# A nanobody against CutA, substitution by substitution

The surface this nanobody covers on the divalent-cation tolerance protein CutA from Tsuneonella consists of two helical stretches and the loops that follow them. It mixes small and hydrophobic side chains with several acidic ones. All the structures and binding changes here come from a computer model assessing predicted interfaces, and none is measured.

Target sequence: MSLGAPALIWTPVDTAENARNLAISIVGSGLAACANVIGPIESHFVWKGAMQRSEEYGVLIKLDARTLDAAVAMVEELHVYDVPVVIGWRADSAPPATLAFLAYGLD

Starting nanobody: QVQLVESGGGLVQAGGSLRLSCAASGYISSIMLVGWFRQAPGKEREGVAAMFSRRGTTLYADSVKGRFTISRDKGKNTVYLQMDSLKPEDTATYYCAAQGYNNIGGDFEHWGQGTQVTVSS

Modelled complex:
Amino acid sequence: MSLGAPALIWTPVDTAENARNLAISIVGSGLAACANVIGPIESHFVWKGAMQRSEEYGVLIKLDARTLDAAVAMVEELHVYDVPVVIGWRADSAPPATLAFLAYGLD
Amino acid sequence: QVQLVESGGGLVQAGGSLRLSCAASGYISSIMLVGWFRQAPGKEREGVAAMFSRRGTTLYADSVKGRFTISRDKGKNTVYLQMDSLKPEDTATYYCAAQGYNNIGGDFEHWGQGTQVTVSS
């Protein structure tokens, strides 16, 4: 298996505590190198035909692209929402030290 | 607390198919992830396919993508591995294993005894 590229996952959740727990779990799983909890954030969305506004907390997960699909699946599995938004993407560029950090423990 | 029993192994010609079953009993609500692993003689055990419990999301090793399919029954007590287009290099003992929500990142805690798959050329 070749060395992957940098990747990220974004998912909002309802509370700082749940965001912290998700961040701890995904890093502890070994699928991601680190995660940031960002918040409070103001979320705007349409749900069942009505505009909603809520306070949420974002979890930004940084990882090697080799584990991206597995990490997205794990985040979705552990998420407290029934229908969470979990978006993962591969990044185009990172310096060598960052790539090494993201890949640590995968070899 | 969780018991896993594999079945369905056997001898098959290259290009053929087999379907493995993994029946789970006990505290099955504690299971986050069910996986299939295999180990050929003289080789390290490797992950083959896995399924998450809540949504049934699946993962596959690159070596089996497009040929193997993990699925489960409606009651979610039995997980299957459909193995198509089998090759001699798929010959191994296949194990079912489970990981609980209380042990994320640890080793899989529950293992079946294994079932032999032999693919002849």

Numbering is sequential along each chain rather than following an antibody scheme. Substitutions are always in the nanobody, and each variant is built on and compared with the current lead, initially the starting design.

## CDR2 along the second helix

The first variant changes arginine 54 to tyrosine and arginine 55 to glutamine. Arg54 hydrogen-bonds to the target's backbone at Glu77, His79 and Tyr81. Arg55 does so at Glu76, Tyr81 and Asp82, while touching Pro84 and forming a salt bridge with Glu76. Predicted affinity decreases sharply, and the model cannot place the nanobody reliably. Arginine's long, positive side chain suits the exposed backbone oxygens at a helix end, which may explain the loss, though the two substitutions cannot be separated.

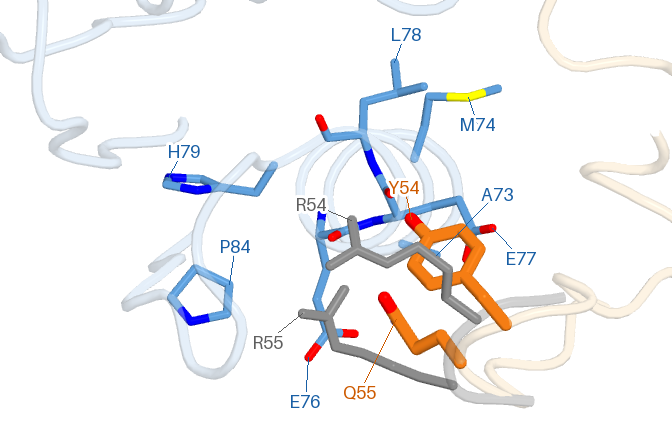
Arginine 54 to tyrosine and arginine 55 to glutamine, overlaid on the lead's pose near Glu76, Glu77 and His79, with old side chains gray, new ones orange and target residues blue. Here and below, any dashes link polar atoms that lie close in one sampled model; a bond that most other predictions lack is treated as absent in the text.

Next comes leucine 59 to glutamate, where the leucine rests against the target's Ala70. This is expected to hurt badly, and no dependable complex emerges. A carboxylate is probably a poor partner for alanine's methyl group, especially with the target's Asp69 nearby.

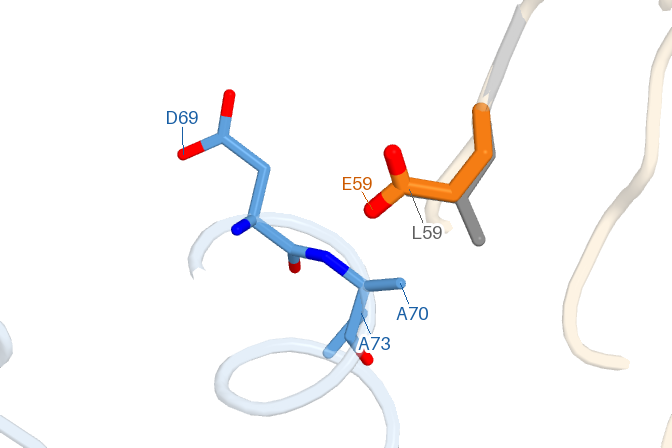
Leucine 59 to glutamate, overlaid on the lead's pose beside Asp69, Ala70 and Ala73.

Leucine 59 to asparagine puts a neutral amide at the same Ala70 contact. By the model, this variant is much less likely to bind, again with an uncertain placement. Charge repulsion cannot explain both results, so losing the hydrophobic contact is the likelier common cause.

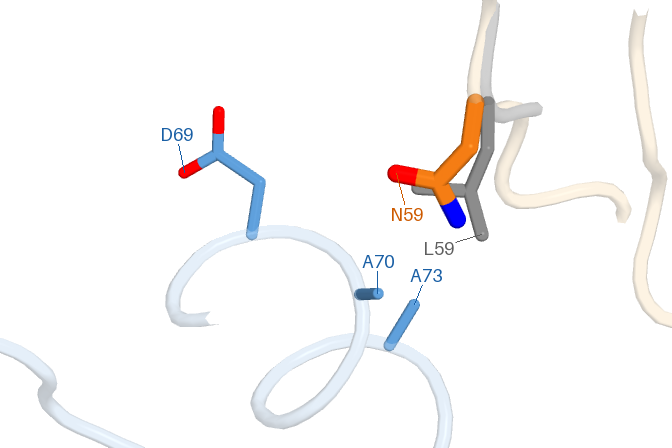
Leucine 59 to asparagine, overlaid on the lead's pose near Asp69, Ala70 and Ala73.

## Around the target's Glu77

In CDR3, tyrosine 101 to methionine replaces a residue that hydrogen-bonds to the target's Glu77 and lies against both it and Leu78. Predicted affinity decreases. Met101 makes no consistent contact, and the binder also loses Arg55's salt bridge and Ile104's contact with Leu78. Methionine has neither the ring nor the hydroxyl, and either could matter.

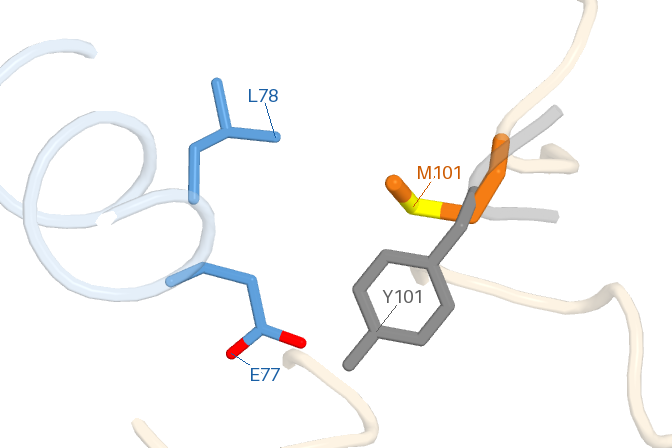
Tyrosine 101 to methionine, with the target's Glu77 and Leu78.

Another variant pairs phenylalanine 52 to histidine with arginine 55 to asparagine. Phe52 covers the target's Ala73, Met74 and Glu77, while Arg55 reaches the backbone around the helix end. The pair is expected to hurt greatly, leaving the binding position unresolved. A more polar ring and a shorter, uncharged side chain are both plausible causes.

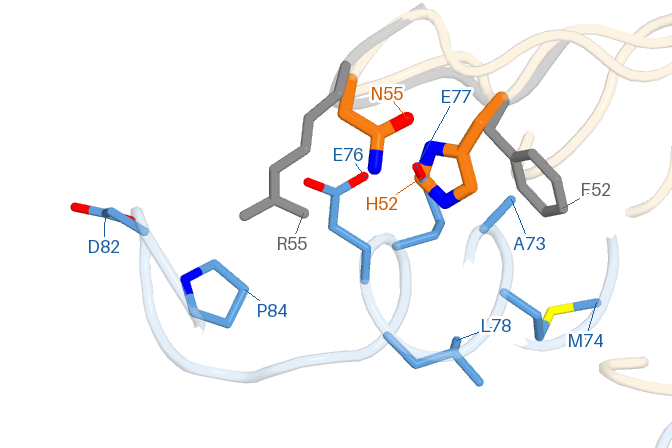
Phenylalanine 52 to histidine and arginine 55 to asparagine, overlaid on the lead's pose near Ala73, Met74, Glu76 and Glu77.

## CDR3 and the two helices

Glycine 105 to serine alters a residue that only grazes the target's Gly28 and Ser29. Predicted affinity increases, and this becomes the current lead. Ser105 itself remains peripheral, but its neighbor Gly106 gains a backbone-to-backbone hydrogen bond with Ser29. Arg55 adds hydrogen bonds to Glu77 and His79 while losing its salt bridge, so that bridge seems dispensable. Serine is less flexible than glycine and may help settle the loop.

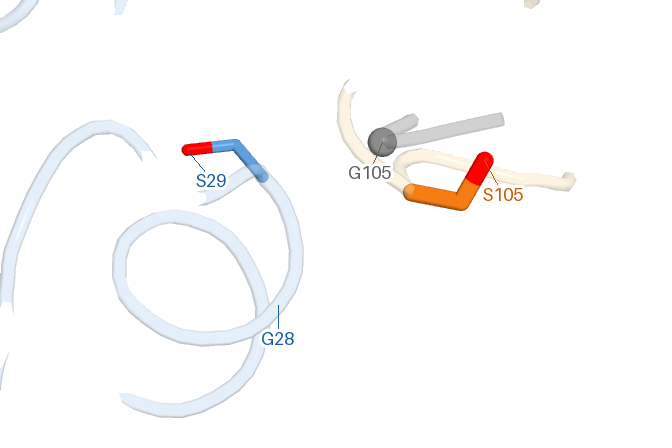
Glycine 105 to serine, beside the target's Gly28 and Ser29.

Glycine 106 to threonine changes the residue making that new bond to Ser29. Predicted affinity is essentially unchanged, so the lead stays. Thr106 contacts the target's Leu31 in place of the bond, and the binder's Ile104 picks up Ser25, apparently an even trade.

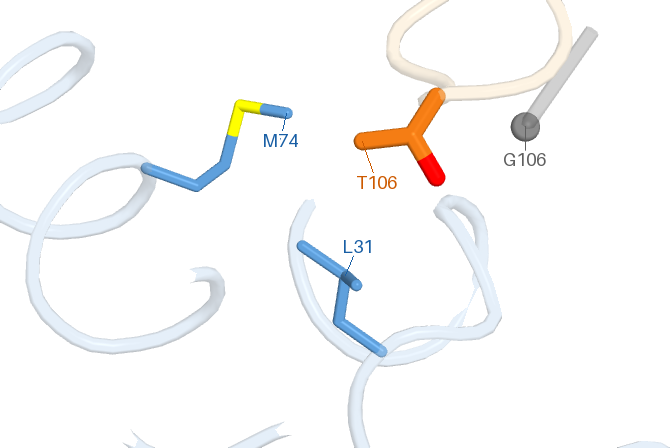
Glycine 106 to threonine near Leu31 and Met74, with the earlier binder overlaid on the new pose.

Back in CDR2, phenylalanine 52 to lysine replaces the ring over the target's Ala73, Met74 and Glu77. This variant is far less likely to bind, by the model, which finds no convincing arrangement for it. Even with glutamates nearby, a positive charge seems unable to replace a broad hydrophobic face.

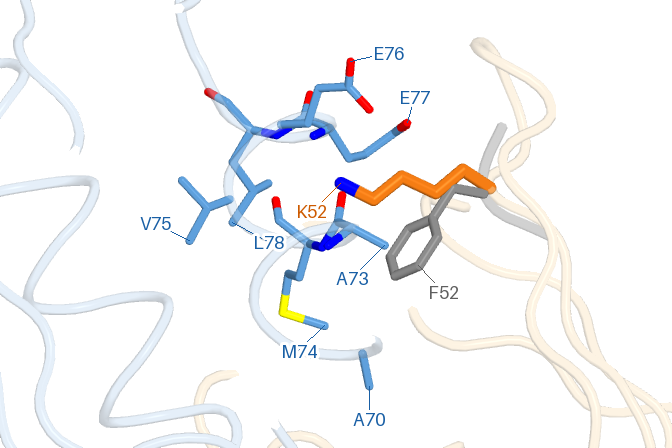
Phenylalanine 52 to lysine, overlaid on the lead's pose near Ala73, Met74 and Glu77.

Isoleucine 104 to histidine comes together with glycine 106 to proline. Ile104 touches the target's Ser29 and Leu78, and Gly106 has its backbone bond to Ser29. The combination is expected to help, and both substitutions enter the current lead. His104 lies against Ile24 and Ser25, Pro106 meets Ser29, and Ser105 now forms a backbone-to-backbone hydrogen bond with Gly28. Proline may stiffen the loop while histidine extends its coverage of the first helix, but neither is tested alone.

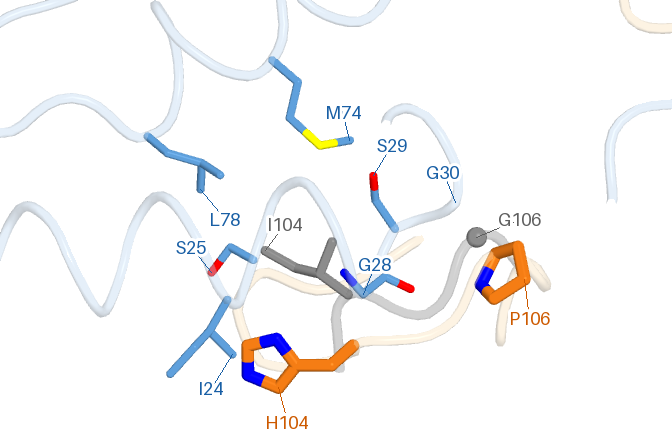
Isoleucine 104 to histidine and glycine 106 to proline, with Ile24, Ser25, Gly28 and Ser29.

## The Gly28 contact and positions outside the interface

The next variant combines isoleucine 28 to threonine, in CDR1, with serine 105 to arginine. Ile28 has no persistent contact, whereas Ser105 bonds to the target's Gly28 backbone. Predicted affinity decreases. Thr28 stays clear of the target, Arg105 only brushes Gly28, and His104 loses Ser25. The bulky arginine may disturb the loop's fit, although this variant alone cannot establish that.

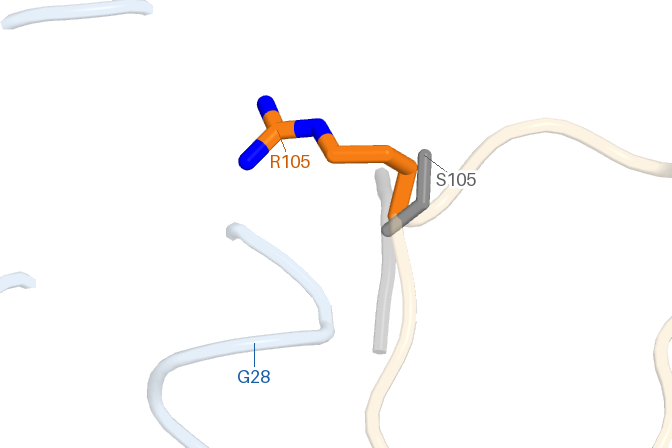
Serine 105 to arginine, next to the target's Gly28.

Arginine 55 to histidine is paired with serine 105 to asparagine. In this lead, Arg55 bonds to the target's backbone at Glu76, His79, Tyr81 and Asp82, and Ser105 to that of Gly28. By the model, binding becomes much less likely, and no trustworthy complex forms. Histidine lacks arginine's reach, but the asparagine could contribute too.

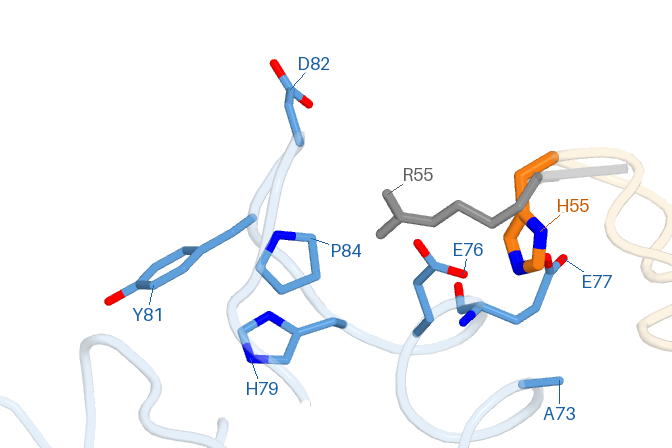
Arginine 55 to histidine, overlaid on the lead's pose near Glu76, His79, Tyr81 and Asp82.

Glycine 100 to proline, at a position with no regular contact, accompanies another try of serine 105 to arginine at the Gly28 bond. Together they are expected to hurt. Pro100 stays off the target, and Arg105 merely skims Gly28 and Ser29. The binder's Thr57 gains a hydrogen bond to Glu76, but Tyr101 no longer lies against Glu77 and His104 again loses Ser25, suggesting a shifted CDR3.

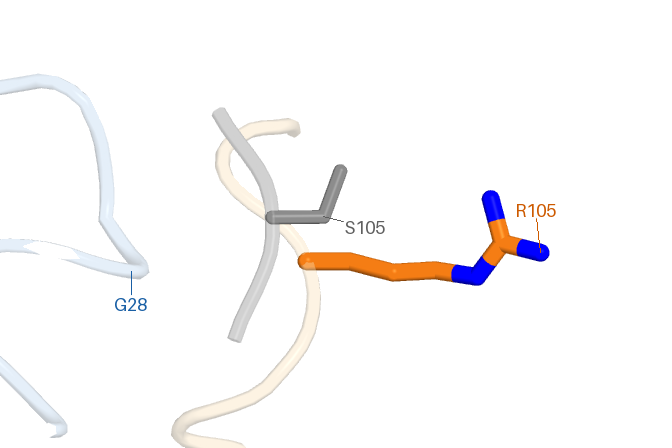
Serine 105 to arginine in this second pairing, with the target's Gly28.

Glycine 100 to proline is then made alone, at that same noncontacting position. It is expected to make little difference, and the lead is kept. Pro100 still makes no lasting contact, and its neutrality points to Arg105 as the cause of the previous loss.

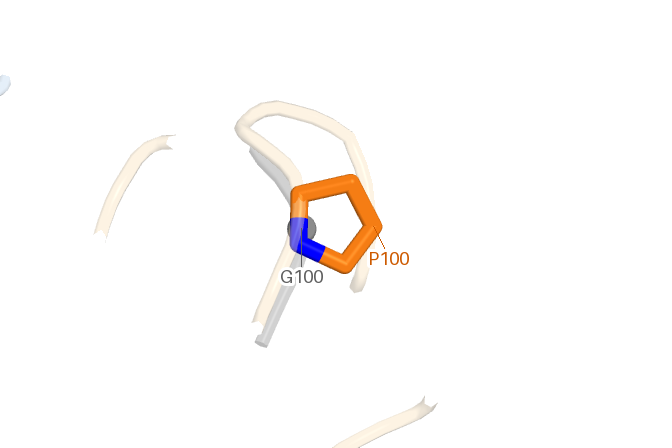
Glycine 100 to proline, with no target residue close enough to draw.

## The edges and center of the footprint

Leucine 59 to valine arrives with histidine 104 to glutamine. Leu59 now covers the target's Ala70 and Ala73, and His104 covers Ile24 and Ser25. Predicted affinity decreases steeply. Val59 only just reaches Asp69, Ala70 and Ala73, while Gln104 grazes Ile24 and Gly28. Arg55 also loses its bond to His79 and its snug fit against Glu77. Both edges seem to loosen, so neither substitution can take the blame alone.

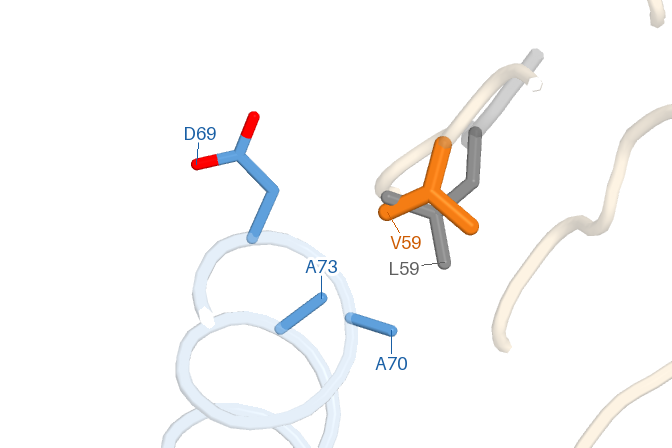
Leucine 59 to valine, beside the target's Asp69, Ala70 and Ala73.

Isoleucine 28 to threonine is now made by itself, replacing a side chain that does not engage the target. Predicted affinity holds about level, and the lead stays. Thr28 does not engage it either, which again implicates Arg105 in their earlier pairing.

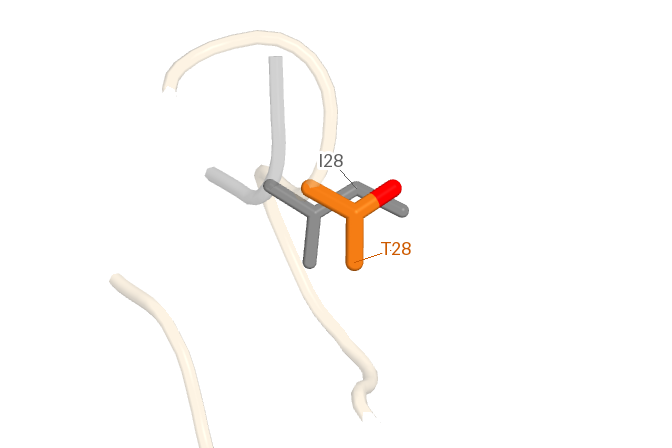
Isoleucine 28 to threonine, with no target residue near enough to show.

Isoleucine 28 to threonine returns alongside glutamine 99 to tyrosine, in CDR3. Neither original residue keeps contact with the target. This variant is more likely to bind, by the model, and becomes the current lead with both substitutions. Tyr99 reaches the target's Ser29, and the binder's Met32 adds Glu77, although Tyr101 lets go of Leu78. Since Thr28 alone is neutral, the gain probably comes from the tyrosine ring filling unused space.

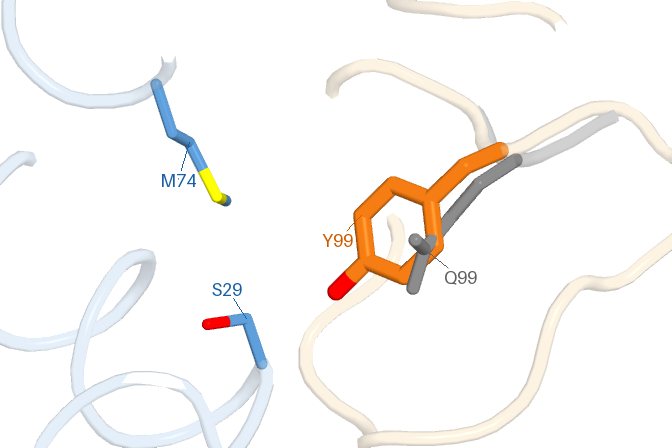
Glutamine 99 to tyrosine, with the target's Ser29 and Met74.

Phenylalanine 52 to leucine keeps a hydrophobic residue at the contact with the target's Ala73, Met74 and Glu77. It is expected to hurt severely. Leu52 retains Ala73 and Glu77 but misses Met74, and Arg55 loses its hold on Glu77 and His79. Hydrophobicity alone seems insufficient, and the ring's size and flatness may also position the rest of CDR2.

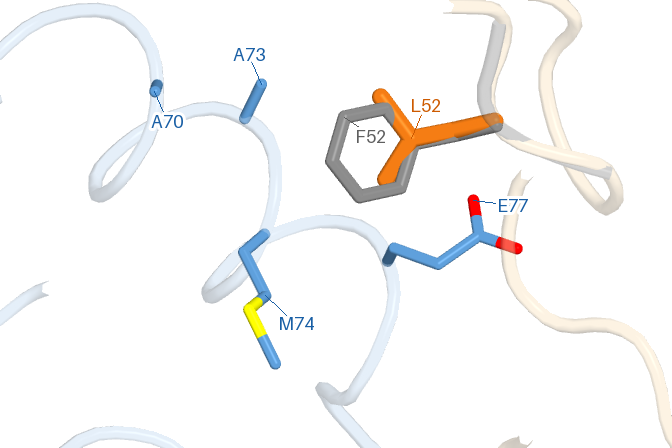
Phenylalanine 52 to leucine, near the target's Ala70, Ala73, Met74 and Glu77.

Arginine 55 to asparagine is combined with serine 105 to glycine, changing the residues that bond to the target's Glu76-to-Asp82 stretch and to Gly28. Predicted affinity decreases by a wide margin. Asn55 bonds locally to Ala73, Glu76 and Glu77 but falls short of His79, Tyr81 and Asp82. Gly105 loses the Gly28 bond, and Pro106 leaves Ser29. New contacts from Arg54 to Glu77 and His104 to Ser25 do not compensate, and both shorter reach and a looser CDR3 may contribute.

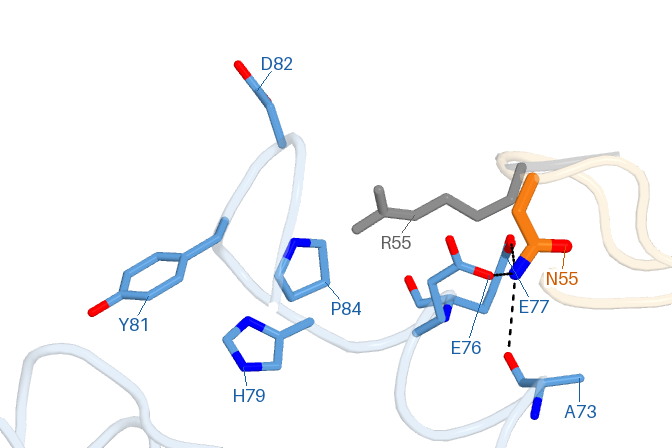
Arginine 55 to asparagine, with the target's Ala73, Glu76, Glu77, His79, Tyr81 and Asp82.

## The resulting complex

The best design overall carries Thr28, Tyr99, His104, Ser105 and Pro106. Its predicted affinity is far above that of the starting nanobody, and the model is confident in its interface.

Final nanobody: QVQLVESGGGLVQAGGSLRLSCAASGYTSSIMLVGWFRQAPGKEREGVAAMFSRRGTTLYADSVKGRFTISRDKGKNTVYLQMDSLKPEDTATYYCAAYGYNNHSPDFEHWGQGTQVTVSS

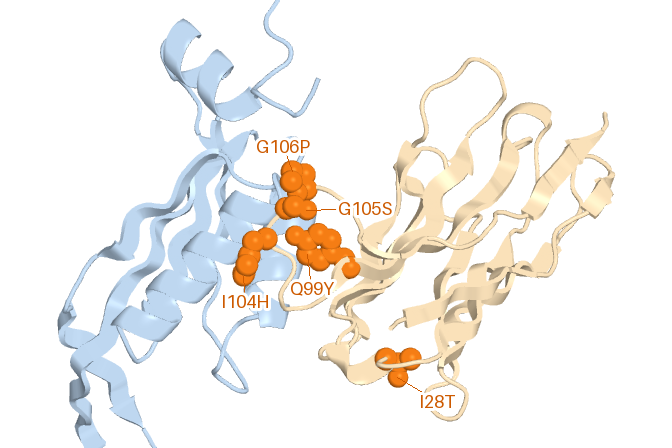
The whole final complex, with CutA pale blue, the nanobody pale orange and side chains that differ from the start as orange spheres.

## What CutA wants from a binder

On the second helix, the predictions favor well-fitted hydrophobic side chains: Phe52 over the target's Ala73, Met74 and Glu77, with Leu59 over Ala70 and Ala73. The binder's Met32 also lies against this helix, though it is never varied. Where the helix ends, they favor long, positive hydrogen-bond donors, Arg54 and Arg55, directed at the target's backbone. That preference is less certain, because the arginines are only replaced in double substitutions. Tyr101 supplies a ring and a hydrogen bond at Glu77.

At the first helix, the predictions favor a close-fitting, probably restrained CDR3. Ser105 bonds through its backbone to the target's Gly28, Tyr99 meets Ser29, and His104 and Pro106, supported as a pair, cover Ile24, Ser25 and Ser29. Binder positions 28 and 100 tolerate the substitutions tried.

The predictions argue against lysine or a smaller aliphatic residue at binder position 52, polar residues at 59, shorter side chains at 55, methionine at 101 and a bulky arginine at 105.